Q: How does a binder grip a surface where tyrosine rings lie among charged side chains and exposed backbone? The target is a DNA-binding transcriptional regulator of the PadR family: MDDLTEMLKGTLEGCVLEVISSEETYGYAITRRLNELGFADVVEGTVYTILLRLEKNGLVQVTKRPSEKGPPRKFYALNDAGREELAAFWAKWEYITARIDKLREGGR

The starting design is an 80-residue minibinder: SSNLTIEEKREKLAAFRRELAKFREERAKLLRKLEAAGLSEEEIRKRLEDIEAEMDGFMSEYFPEMAEIIEDLEEAARRQ

A: It has to cover nonpolar surface while giving partners to the polar groups it takes out of water. At the start, its second helix makes most of the contacts, with help from the first. All structures and outcomes here are computed, not measured in an assay.

Q: What happens to binding when the binder carries A53D and F63Y?

A: It is predicted to deteriorate. Both sit in the second helix. D53 adds a salt bridge to target R73, which alanine only rests against. Y63 keeps phenylalanine's contacts with target G45, Y48, T49 and L52, and hydrogen bonds to T49 and the G45 backbone. These gains don't explain the loss, and the pair is dropped.

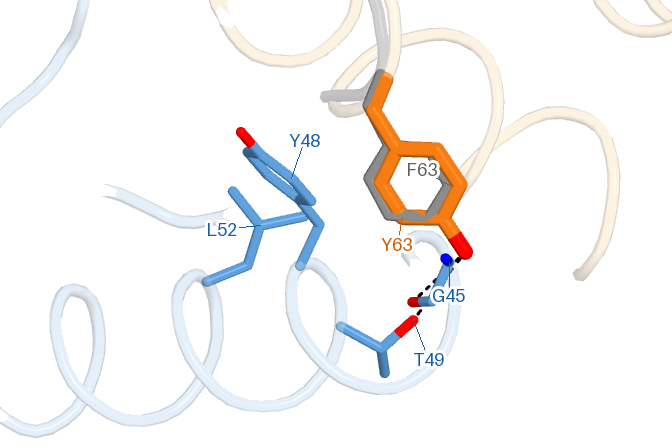
F63Y, with the old side chain gray, the new one orange, and target G45, Y48, T49 and L52 blue. The close-ups each come from a single predicted structure, whose polar contacts are dashed; the discussion ignores those that don't recur across predictions.

Q: Would switching to the E52F, G57L, F63T mutant improve on the start?

A: No, it is a large predicted setback, with no reliable bound arrangement. Binder E52 originally pairs with target R32, G57 grazes target P71 through R73, and F63 covers the patch around target Y48. Losing the charge or the ring, or adding bulk at 57, could each matter.

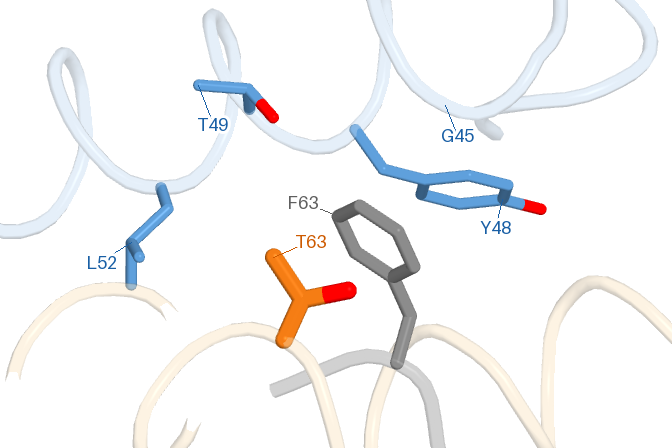
F63T beside target G45, Y48, T49 and L52.

Q: True or false: G57I with M59I would favor binding.

A: False; the pair is expected to disfavor it. I57 reaches target P71 and R73 more fully than glycine, and I59 keeps methionine's contacts with target E44 and Y48, while binder S60 loses its packing against target K74. Two beta-branched residues may sit poorly in this helix, though neither is tested alone.

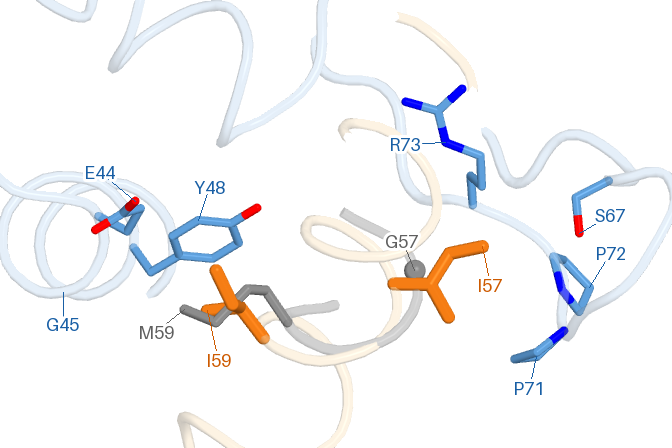
G57I and M59I with target E44, G45, Y48, S67, P71, P72 and R73.

Q: Suppose F63V goes in alone. What happens to binding?

A: Predicted binding decreases sharply, and the binder can no longer be placed with confidence. Valine is hydrophobic too, but probably too short to span target G45, Y48, T49 and L52 as the ring does.

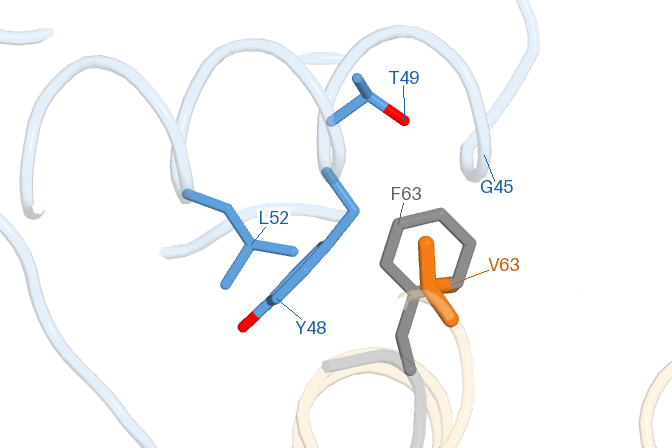
F63V facing target G45, Y48, T49 and L52.

Q: Do R27L, E52F and F63I leave affinity intact?

A: No, computed affinity drops steeply, and the binding geometry is uncertain. The mutant removes the first-helix arginine that hydrogen bonds to target Y28, the acid that pairs with target R32, and the ring at 63. Given F63V, that last loss may be enough.

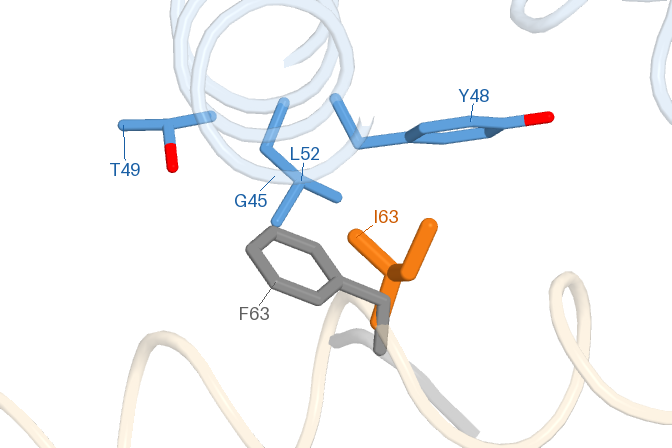
F63I, laid onto the earlier design's pose, with target G45, Y48, T49 and L52.

Q: What happens when the binder carries S2P and F63Y?

A: Predicted binding stays about level, so the start remains the best design so far. Position 2, in a loop, has no lasting target contact either way. Y63 again hydrogen bonds to target G45 and T49, perhaps only repaying the cost of taking its hydroxyl out of water. That points to A53D as the likelier liability in the first mutant.

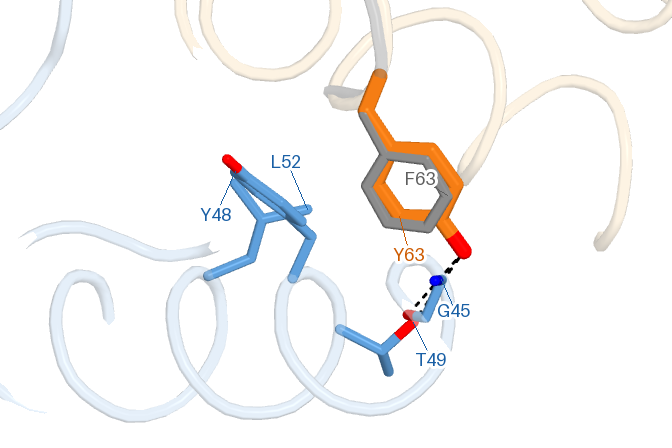
F63Y against target G45, Y48, T49 and L52.

Q: Would swapping in A53F improve the binder?

A: Yes, it is a predicted improvement and becomes the best design so far. Alanine touches only target R73, whereas phenylalanine lies against Y26, R73 and F75. A ring plausibly suits this cluster of two aromatics and a flat, positive guanidinium group. Nearby, binder D50 gains a salt bridge to target R73 and binder E52 a hydrogen bond to target Y26, although binder S60 and E61 lose some packing.

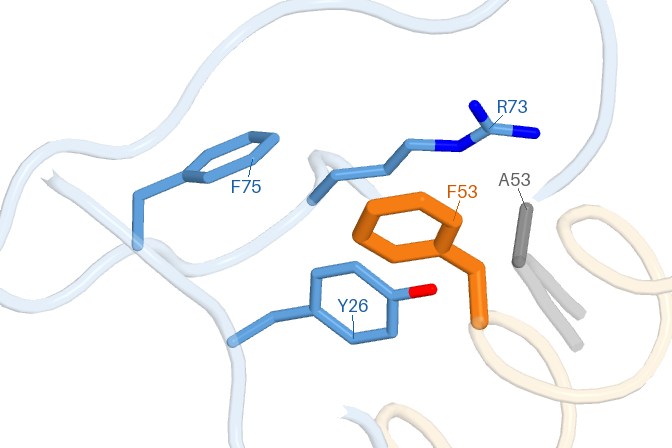
A53F with target Y26, R73 and F75.

Q: True or false: on top of A53F, the mutations R24Q, E49R and E52R would favor binding.

A: False; they strongly disfavor it in the prediction, leaving no trustworthy complex. The charges that pair binder R24 with target E44 and binder E52 with target R32 are gone, and position 49, which only brushes target Y26 beforehand, turns positive too. Repulsion from target R32 is plausible, but the effects aren't separated.

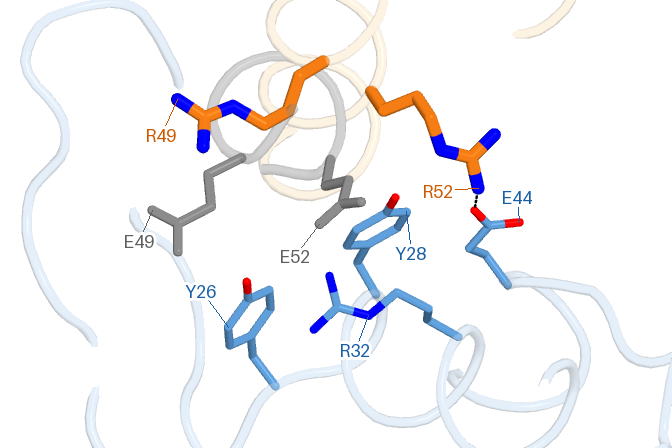
E52R and E49R with target Y26, Y28, R32 and E44.

Q: Say R17N, F53A and F63Y go in together. What does binding do?

A: It is expected to decrease. Position 17, in the first helix, makes no steady contact before or after, and Y63 forms its familiar hydrogen bonds. A53 gives up target Y26 and F75, the likeliest cause, since it undoes the earlier gain.

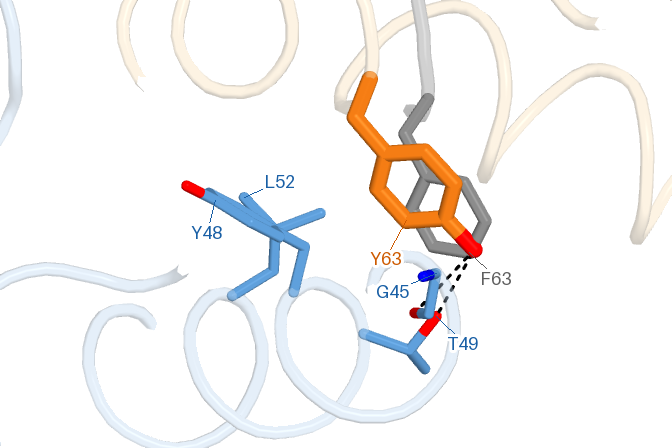
F63Y near target G45, Y48, T49 and L52.

Q: Does E49D leave affinity intact?

A: No, modelled affinity drops. Either acid only skims target Y26, so the direct contact explains little. The effect may pass through neighbors: binder F53 loses target F75, binder D50 its salt bridge to target R73, and binder E52 its hydrogen bond to target Y26.

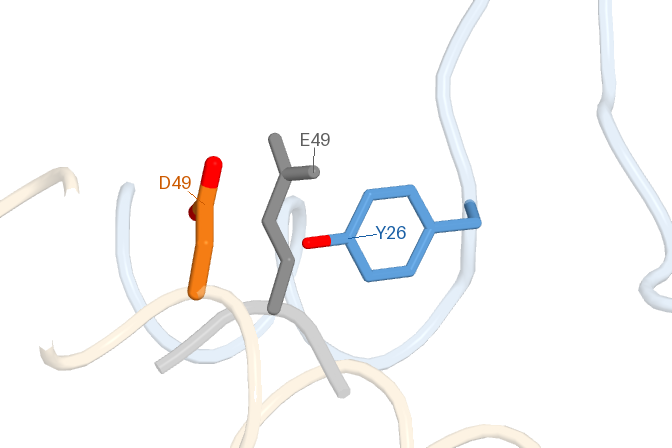
E49D next to target Y26.

Q: What happens to binding with E52D?

A: It is predicted to weaken, so the A53F design stays. Glutamate hydrogen bonds to target Y26 and pairs with target R32. Aspartate, one carbon shorter, rests against target Y26 and Y28 but makes neither polar link, and binder R27 loses its hydrogen bond to target Y28. In this design, the extra reach seems useful.

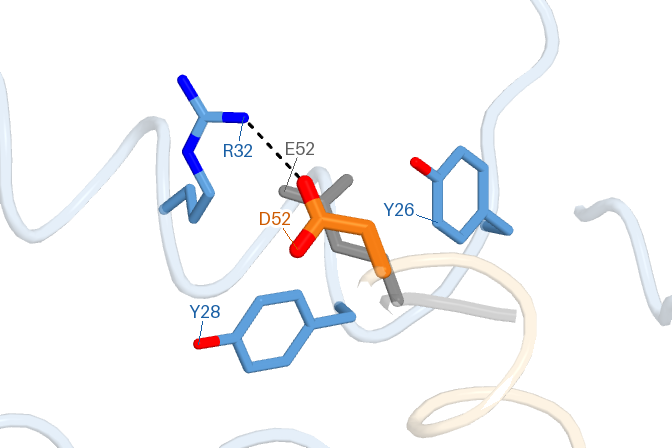
E52D with target Y26, Y28 and R32.

Q: Would the R45Q, M55I, F63W mutant improve on the best design so far?

A: Yes, it is a computed improvement, and all three carry forward. W63 hydrogen bonds to target T49 and the G45 backbone and lies against E44, G45 and Y48, giving up L52. Q45 sheds a positive charge near target R32, at the price of a salt bridge to target E36. I55 keeps methionine's contact with target Y28 but not E44, whose salt bridge passes from binder R24 to R17. The broader ring and reduced repulsion may both help, but no single mutation can take the credit.

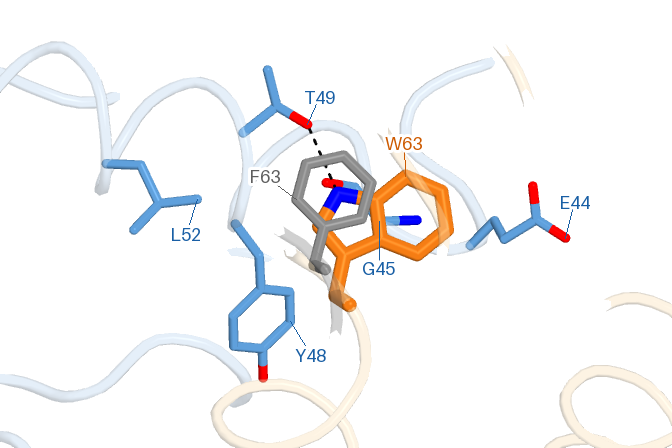
F63W with target E44, G45, Y48, T49 and L52.

Q: True or false: from there, Q45R, F53A and W63Y would favor binding.

A: False; predicted binding is far worse. R45 puts positive charge back near target R32, A53 loses target Y26 and F75, and Y63 keeps both hydrogen bonds but covers target L52 instead of E44. Those hydrogen bonds apparently can't make up for the combined changes.

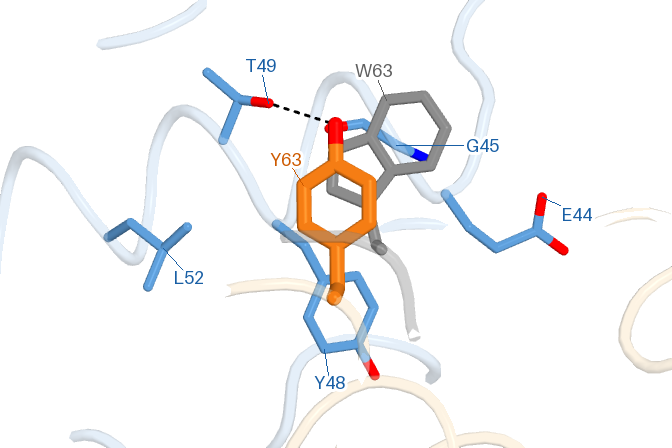
W63Y with target E44, G45, Y48, T49 and L52.

Q: And if Q45R, F53A and I55M are introduced?

A: Computed binding decreases greatly. Position 45 hardly meets target R32 either way, and M55 touches target Y28 as isoleucine does. The clearest loss is again the ring against target Y26 and F75. Binder W63 remains, though it loses target E44, so tryptophan alone doesn't sustain the gains.

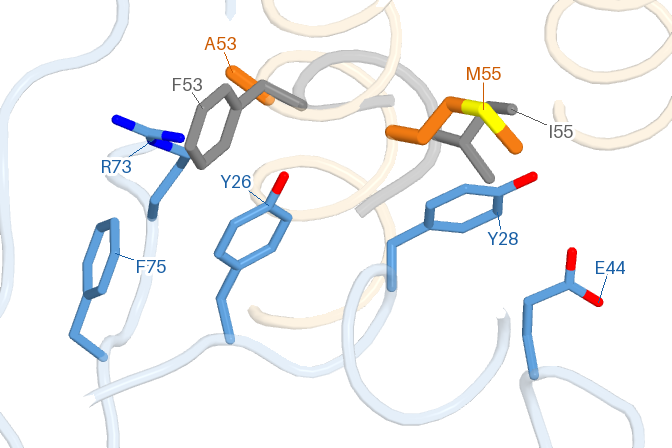
F53A and I55M with target Y26, Y28, E44, R73 and F75.

Q: Do R27Y, F53R and G57W leave affinity intact?

A: No, predicted affinity falls a long way. Y27 touches target Y28 without arginine's hydrogen bond, and W57 leans on target P71. R53 hydrogen bonds to target S67 but abandons Y26 and F75 and brings a positive charge beside target R73. That looks a poor trade, though the other mutations may contribute.

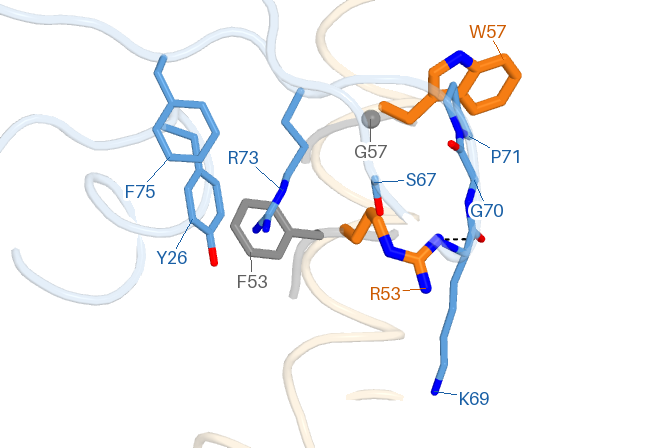
F53R and G57W with target Y26, S67, K69, G70, P71, R73 and F75.

Q: What happens when the binder carries I6L and E52D?

A: Binding is predicted to improve, and both are kept. Position 6, in the first helix, has no steady target contact before or after. D52 stays against target Y28 but loses the links to Y26 and R32, while binder R24 takes back target E44 from R17, and binder R27 settles against target R32. E52D alone hurts in the earlier design, and these contacts don't explain the reversal; I6L or the changed surroundings may be responsible.

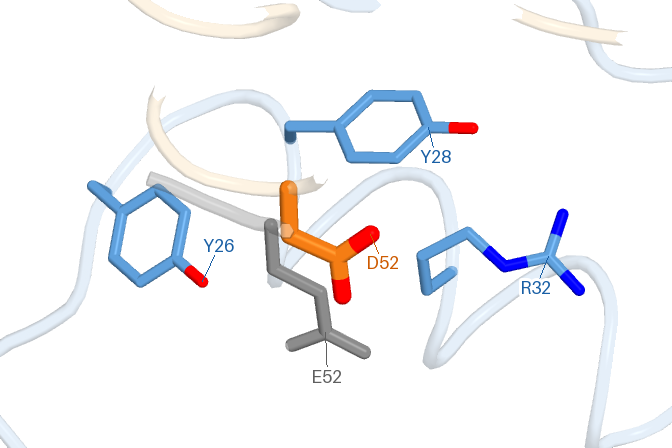
E52D beside target Y26, Y28 and R32.

Q: Which design is best overall?

A: That one, carrying I6L, R45Q, E52D, A53F, M55I and F63W. It has a confidently modelled interface and is predicted to bind far better than the start: SSNLTLEEKREKLAAFRRELAKFREERAKLLRKLEAAGLSEEEIQKRLEDIDFEIDGFMSEYWPEMAEIIEDLEEAARRQ

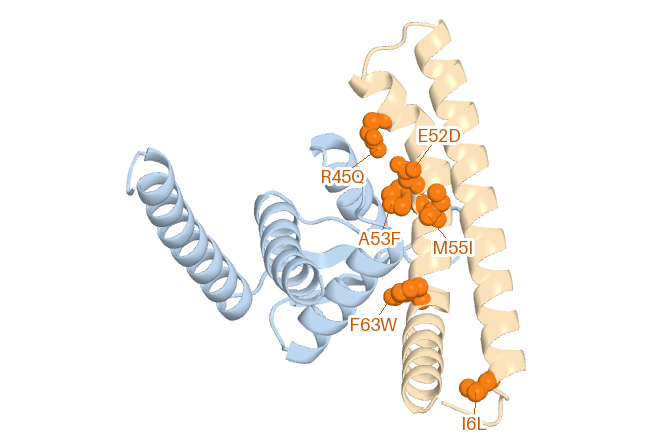
The whole final complex, with the target pale blue, the binder pale orange, and side chains that differ from the start as orange spheres.

Q: So what does this target want from a binder?

A: The predictions favor two aromatic anchors on the second helix: phenylalanine at 53 against target Y26, R73 and F75, and a large ring at 63 over target G45 and Y48. Tryptophan fills that role in the best design, while tyrosine appears no better than phenylalanine.

Between the anchors, binder D56, never mutated here, hydrogen bonds to target Y48 and the backbone of G27 and Y28. Hydrophobic binder residues I55 and M59 cover target Y28 and Y48, and binder R24 pairs with target E44. Near target R32, the best design has a neutral residue at 45 and an acid at 52, whose preferred length seems to depend on context.

The predictions argue against small or branched aliphatic residues at 63, losing the ring at 53, and shortening E49. From combined mutants only, they also discourage arginines at 49 and 52 and bulk at 57. An added hydrogen bond or salt bridge is no guarantee of better predicted binding.